Tuning an antibody Fv against an Acetobacter orientalis plasmid stabilization protein

The target is a plasmid stabilization protein from Acetobacter orientalis, or possibly one domain of it. The site takes in its N-terminal loop, the strand that follows, and a neighboring helical surface where hydrophobic side chains sit among basic ones.

Target sequence: MTLRALYTLKFRPKAADAFNKLDKPKREQLAKKLQQRLLNPRVSSAQLRGDLAGLYKIKMKGIRAVYQVKDDEMILLVLVIDKRENDDVYK

Starting Fv: VH: QVQLQQSGAELVRPGASVTLSCKASGYDFTGHPLHWVKQTPVHGLEWIGTILVLLRWTAYNQKFKGKAILTAGKSSSTAYMELRSLTSEDSAVYYCTGMIGRGNYWGQGTLVTVSA VL: DVVMTQTPLSLPVSLGDQASISCRSSQSVVNDYGVTLLHWYLQKPGQSPNLLIYKVSERLSGVPDRFSGSGSGTDFTLKISRVEAEDLGVYFCSQMDPDSGTFGGGTKLEIK

The predicted pose of the binder on its target:
Amino acid sequence: MTLRALYTLKFRPKAADAFNKLDKPKREQLAKKLQQRLLNPRVSSAQLRGDLAGLYKIKMKGIRAVYQVKDDEMILLVLVIDKRENDDVYK
Amino acid sequence: QVQLQQSGAELVRPGASVTLSCKASGYDFTGHPLHWVKQTPVHGLEWIGTILVLLRWTAYNQKFKGKAILTAGKSSSTAYMELRSLTSEDSAVYYCTGMIGRGNYWGQGTLVTVSA
Amino acid sequence: DVVMTQTPLSLPVSLGDQASISCRSSQSVVNDYGVTLLHWYLQKPGQSPNLLIYKVSERLSGVPDRFSGSGSGTDFTLKISRVEAEDLGVYFCSQMDPDSGTFGGGTKLEIK
């Protein structure tokens, strides 16, 4: 864990609500992944494309979290947490 | 200024419990991990556990599960560590510490002495 | 858990000497994104530990350039090119994950 470059975690209100509604195992798994991202938030393989370009994702079973990195303020802002319990076949 | 201010020294009996506090100021306490560390001459520095309030996250070194319980008060920006079933092996200096942005900050330490 | 082994336990020096401290981890401390999570702290007598070097070799602001860190894989070294009195104390290496963390056993740098 790089101690010097640790970003502050923040949630938009709706993302906070979604996070708090996760069952405990999923909440803890996402929490661990978010803490790892606070150390190194700009993961090239996690970048979104198209209309969401410049944002990043964390994917895990049934869940996708989308976040913004604000380097000037040293903030990782979680924008939304989407459910992915179904196959993405309808996309 | 970021500051971590810890509670004062404790002299306690074996078998009792004690709760240590670490008051944070000068930053957004809820969005950063805060760690607890034990120091003894024999074992040096040992990570006890971590709390991150916004994530409702606590994690413990396996050695300290059941011994230490980490909690926090959001409005008071204070982290707490309860040490249970104290023995002489729990006599140590205990620190709280964290990285905030580009700085590393430590509390001043709390001496716990367990004596019959 | 990752075990961090420091050598030597005690390092007596004369002022002006070079000092070298070794830290070995029981497994890689490189995360999935290529960041090596190896840090060095100094604890001066009567004080809390202070971070000197993070990510193997990056000095914090205010840390003199006589301090240098190096290493890769599982073997890491902290060097002090010319020891000064304010450098005396105990040095610790460390690594930390969200659900685990480890410090080395410490190396006491002292005058002989």

Every structure and outcome here is a computed prediction, and none has been tested at the bench. Numbering is sequential along each chain. Binder residues carry VH or VL, and all others are the target's.

In the starting design, CDR-H1 lies along the strand from T8 to K10, CDR-H2 reaches the adjacent helices, and CDR-H3 meets the N-terminal loop. The light chain touches the helix from K32 to R37. Each round is compared with the working design, meaning the best one so far.

Round 1 tries VL E58Y. Verdict: predicted neutral. This CDR-L2 glutamate only grazes R4, while the tyrosine rests against L3. Trading a marginal contact with a basic residue for a hydrophobic one seems to be an even exchange, so the glutamate stays.

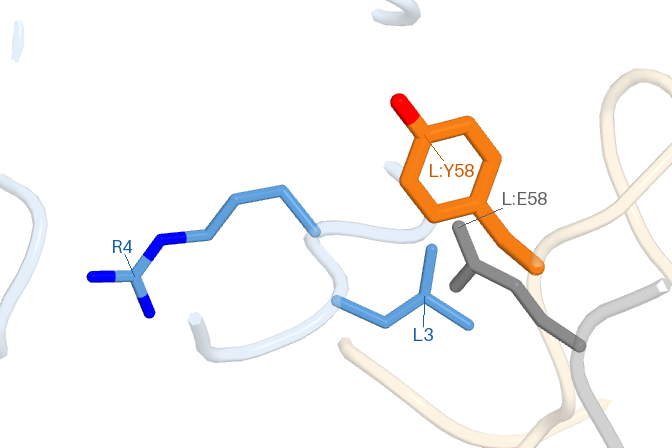
VL E58Y beside target L3 and R4, with the old side chain in gray, the new one in orange and target residues in blue. In every panel, a dashed line is a polar contact in that particular model; the text follows the consensus of the predictions, so the two can differ.

In round 2, the verdict on VH G101T is essentially unchanged predicted binding. The CDR-H3 glycine makes a backbone-to-backbone hydrogen bond with L6, whereas threonine merely brushes A5 and L6. VH M99 also loses L6, but VH L54 picks up K10 and VL K55 picks up L39. These shifts may cancel out, and the substitution is not kept.

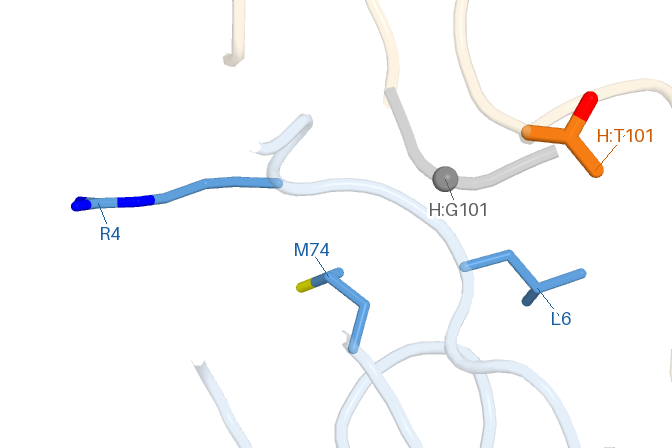
VH G101T with target R4, L6 and M74.

The VH L52I variant of round 3 is expected to bind far more weakly than the working design. The CDR-H2 leucine sits against Q35, and with isoleucine no reliable complex emerges. The two are equal in size, so shape is the likely issue: isoleucine branches at the beta carbon, which may crowd the loop backbone.

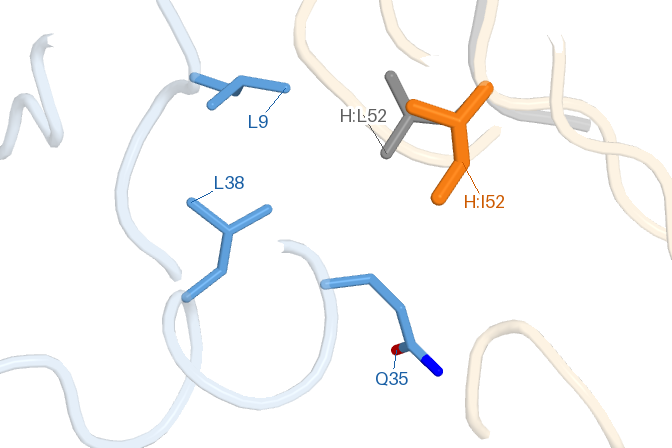
VH L52I with target L9, Q35 and L38.

Round 4 tests VL P98R. Verdict: a large predicted loss. This CDR-L3 proline nestles against K32, Q35 and Q36 on the helix, and the arginine variant has no dependable pose. A long cation next to K32 is plausibly unwelcome, and the loop also gives up proline's rigidity.

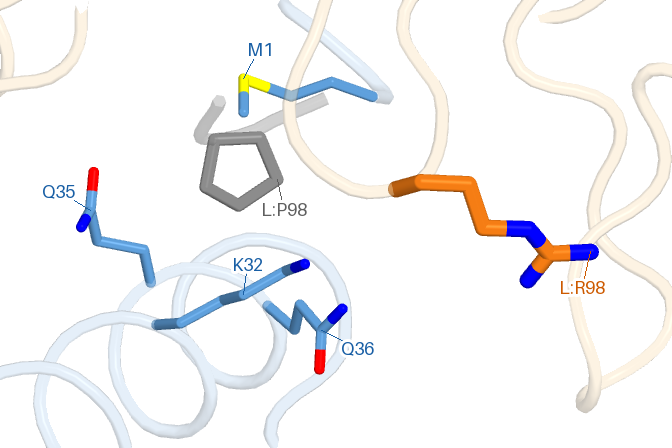
VL P98R laid onto the earlier design's pose, with target M1, K32, Q35 and Q36.

For round 5, the verdict on VL P98L is sharply reduced predicted binding. Again the placement becomes uncertain. Leucine is uncharged, so repulsion cannot explain both results. More likely the compact ring fits the helix, or shapes CDR-L3, in a way neither larger side chain can. The proline stays.

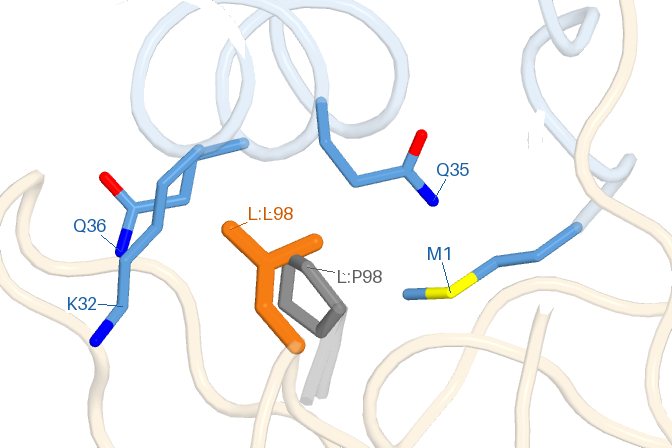
VL P98L with target M1, K32, Q35 and Q36.

Round 6's VH L55F variant should bind much more weakly than the working design, by prediction. This CDR-H2 leucine fills a mostly hydrophobic pocket between strand and helices, lined by L9, F11, F19, A31 and Q35. Phenylalanine gives no trustworthy pose. It has suitable chemistry, so its broad, rigid ring is probably the wrong fit.

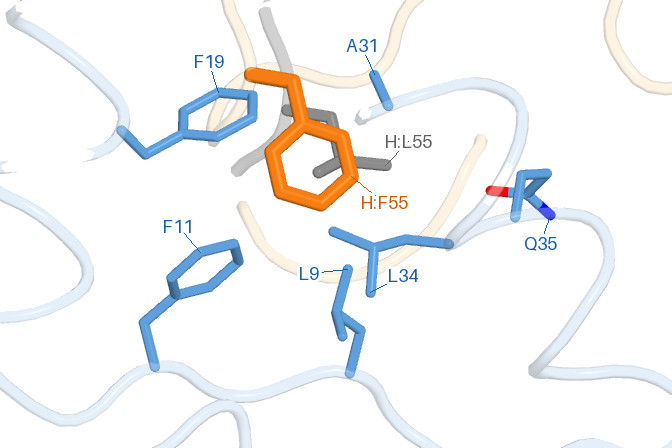
VH L55F with target L9, F11, F19, A31, L34 and Q35.

Round 7 puts in VH L55P. Verdict: a heavy predicted loss. The complex is again poorly defined. Proline cannot reach as far into the pocket as leucine, and it may distort the loop. With a larger and a smaller nonpolar residue both rejected, the pocket appears selective for shape.

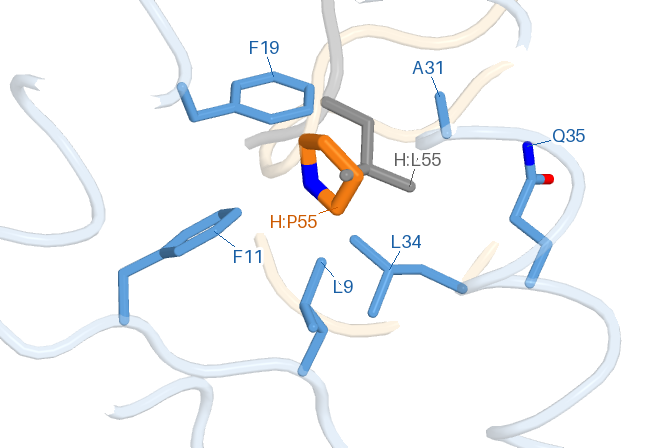
VH L55P laid onto the earlier design's pose, with target L9, F11, F19, A31, L34 and Q35.

In round 8, the verdict on VL Y54D is reduced predicted binding. At this stage the framework tyrosine hardly touches R4, while aspartate lies against it and forms a salt bridge. The contacts therefore don't explain the drop. The cost of desolvating a carboxylate might contribute, but in any case a new salt bridge does not guarantee a better design.

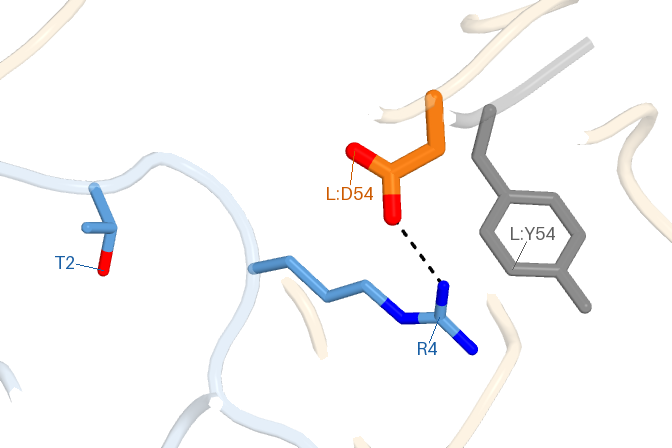
VL Y54D with target T2 and R4.

The VL H39M variant in round 9 is predicted to bind more weakly than the working design. Neither side chain holds a steady contact with the target from this CDR-L1 position. Any effect is presumably indirect, perhaps through support of nearby loops, and the histidine is retained.

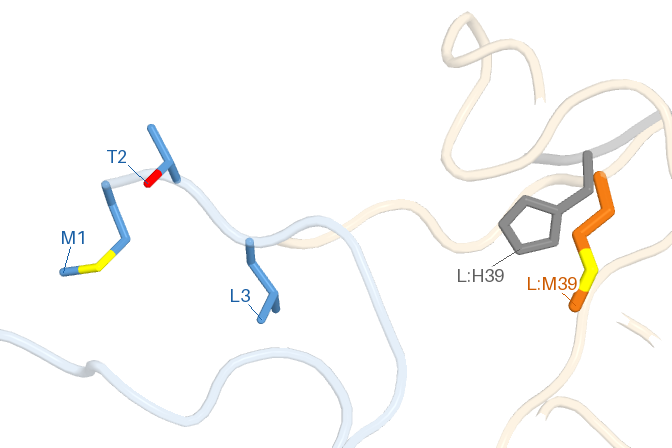
VL H39M with target M1, T2 and L3.

Round 10 brings VH M99I. Verdict: a predicted gain. Methionine at this CDR-H3 position contacts L6, and isoleucine contacts both A5 and L6. A stiffer hydrophobic side chain may give this small nonpolar patch a better surface to settle on. VH M99I enters the working design.

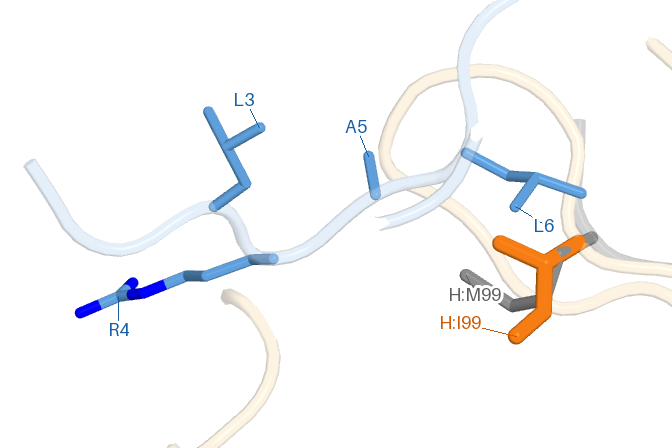
VH M99I with target L3, R4, A5 and L6.

For round 11, the verdict on VL Y33D + VL E58D is improved predicted binding. In CDR-L1, the tyrosine lies against Q36 and R37 and hydrogen-bonds to R37, while the aspartate forms a salt bridge with R37 and touches V43. In CDR-L2, the glutamate skims L3 and R4, while the shorter aspartate settles against L3. Elsewhere, VH R102 gains a hydrogen bond to the L3 backbone and VL V35 meets N40.

Pairing an acid with R37 is an appealing explanation, but neither substitution is tested alone, so the credit belongs to the pair. Both are carried forward.

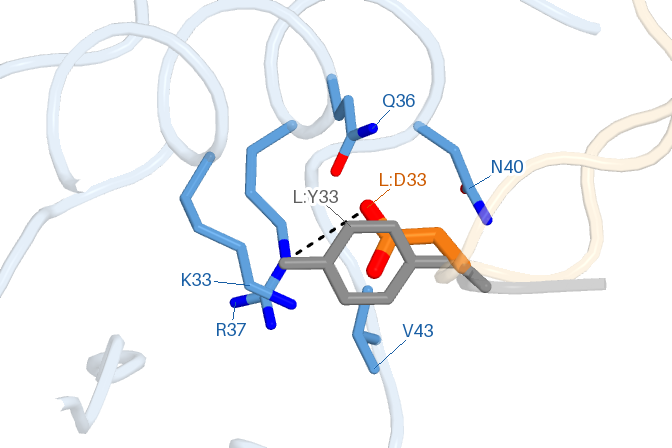
VL Y33D with target K33, Q36, R37, N40 and V43.

Round 12's VH W57F variant is expected to show weaker binding than the working design. The CDR-H2 tryptophan spreads across E28, A31, K32 and Q35, and phenylalanine keeps only A31 and Q35. The larger indole seems necessary to span this face of the helix and cover the aliphatic parts of E28 and K32. Tryptophan stays.

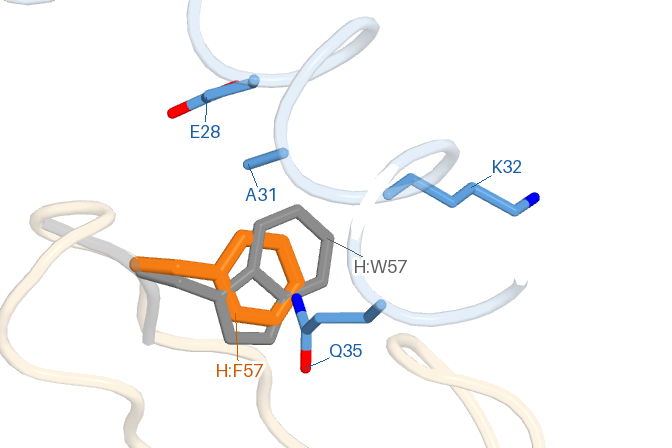
VH W57F with target E28, A31, K32 and Q35.

Round 13 tries VL Y54S. Verdict: predicted neutral. In the current working design the tyrosine rests on A5 and L39, while serine makes only a glancing contact with R4. The ring's packing apparently contributes little, which suggests that the earlier aspartate result had more to do with charge than with lost bulk, although the background has since changed. Serine is not adopted.

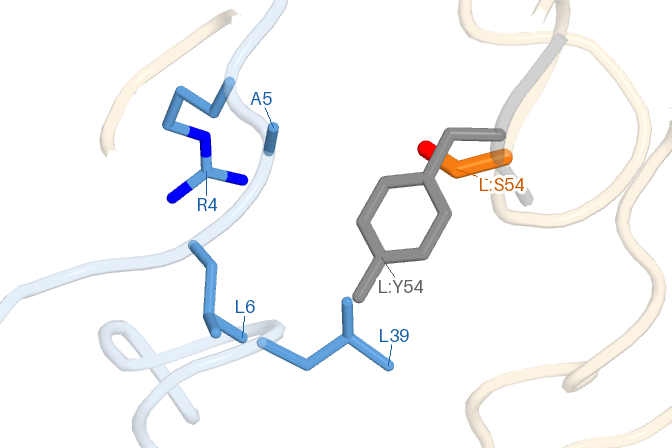
VL Y54S with target R4, A5, L6 and L39.

In round 14, the verdict on VH L55K + VL Y54N is greatly reduced predicted binding. The variant cannot be placed with confidence, so there are no new contacts to compare with the leucine's pocket or the tyrosine's contacts with A5 and L39. Lysine is the likelier culprit, since it would bury a charge at a position already shown to be sensitive. The pair does not isolate it, however, and neither substitution is kept.

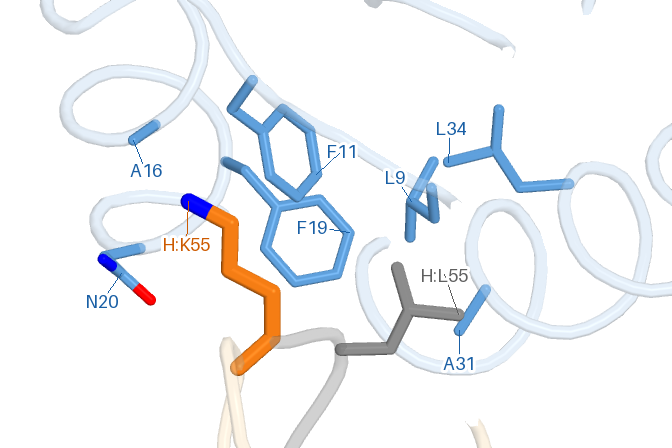
VH L55K laid onto the earlier design's pose, with target L9, F11, A16, F19, N20, A31 and L34.

The VH L52F variant of round 15 is predicted to bind more strongly than the working design. Leucine reaches only Q35, whereas phenylalanine adds L9 and L38, bridging strand and helix. VL V35 loses its contact with N40, evidently at an acceptable cost. Read alongside isoleucine, this suggests there is hydrophobic space here for a side chain that extends outward without branching near the backbone. VH L52F is carried forward.

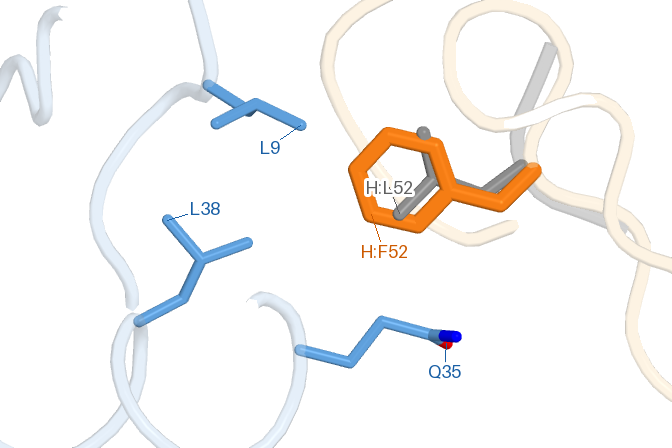
VH L52F with target L9, Q35 and L38.

Round 16 tests VL D32Q. Verdict: no appreciable predicted change. The CDR-L1 aspartate just brushes Q36, while glutamine hydrogen-bonds to K33. An exposed hydrogen bond competes with water and may add little, so the aspartate remains.

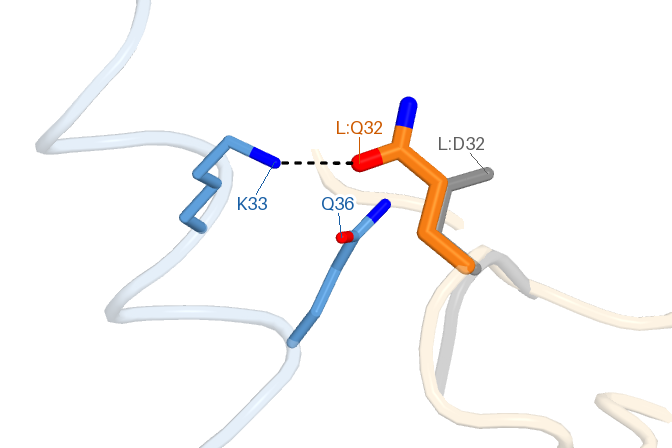
VL D32Q with target K33 and Q36.

For round 17, the verdict on VL Y54W is about the same predicted binding. Tryptophan keeps the tyrosine's contacts with A5 and L39 and adds R4 and L6. VH R102 shifts from L3 to A5, and VL D58 gains R4. With serine, tyrosine and tryptophan all comparable, side-chain size seems to matter little here, and tyrosine stays.

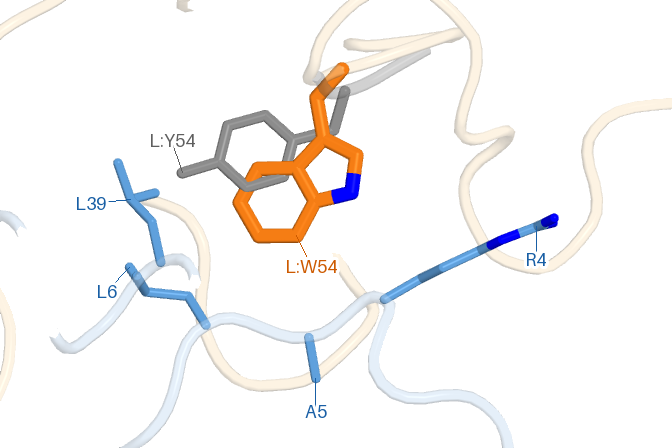
VL Y54W with target R4, A5, L6 and L39.

The best design overall is the one from round 15, carrying VH L52F + VH M99I + VL Y33D + VL E58D. Its predicted binding is far better than that of the start, and its interface is modelled with confidence.

Final design: VH: QVQLQQSGAELVRPGASVTLSCKASGYDFTGHPLHWVKQTPVHGLEWIGTIFVLLRWTAYNQKFKGKAILTAGKSSSTAYMELRSLTSEDSAVYYCTGIIGRGNYWGQGTLVTVSA VL: DVVMTQTPLSLPVSLGDQASISCRSSQSVVNDDGVTLLHWYLQKPGQSPNLLIYKVSDRLSGVPDRFSGSGSGTDFTLKISRVEAEDLGVYFCSQMDPDSGTFGGGTKLEIK

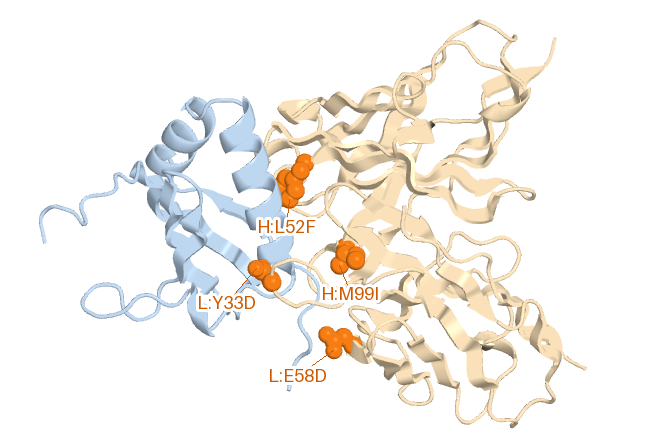
The whole final complex, with the target in pale blue, the binder in pale orange and side chains that differ from the start as orange spheres.

So what does this target want? The predictions favor a closely fitted hydrophobic center supplied by CDR-H2. That means leucine at VH 55 in the pocket formed by L9, F11, F19, A31 and Q35, phenylalanine at VH 52 reaching L9, Q35 and L38, and tryptophan at VH 57 across the helix. Next to these, they favor proline at VL 98 against K32, Q35 and Q36, and isoleucine at VH 99 against L6.

Around that center, the favored design sets acids against the target's basic residues: VH D28 with K10, VL D99 with K32 and VL D33 with R37. The first two are never varied, and the third is supported only together with VL D58. It also keeps backbone hydrogen bonds from VH G31 to L9 and from VH G101 to L6, though threonine is tolerated at VH 101.

The predictions argue against reshaping or charging VH 55, beta branching at VH 52, a smaller ring at VH 57, larger side chains at VL 98, aspartate at VL 54 and methionine at VL 39. Extra contacts at the rim, as at VL 32 and VL 54, bring little predicted benefit compared with a good fit between the strand and the helix.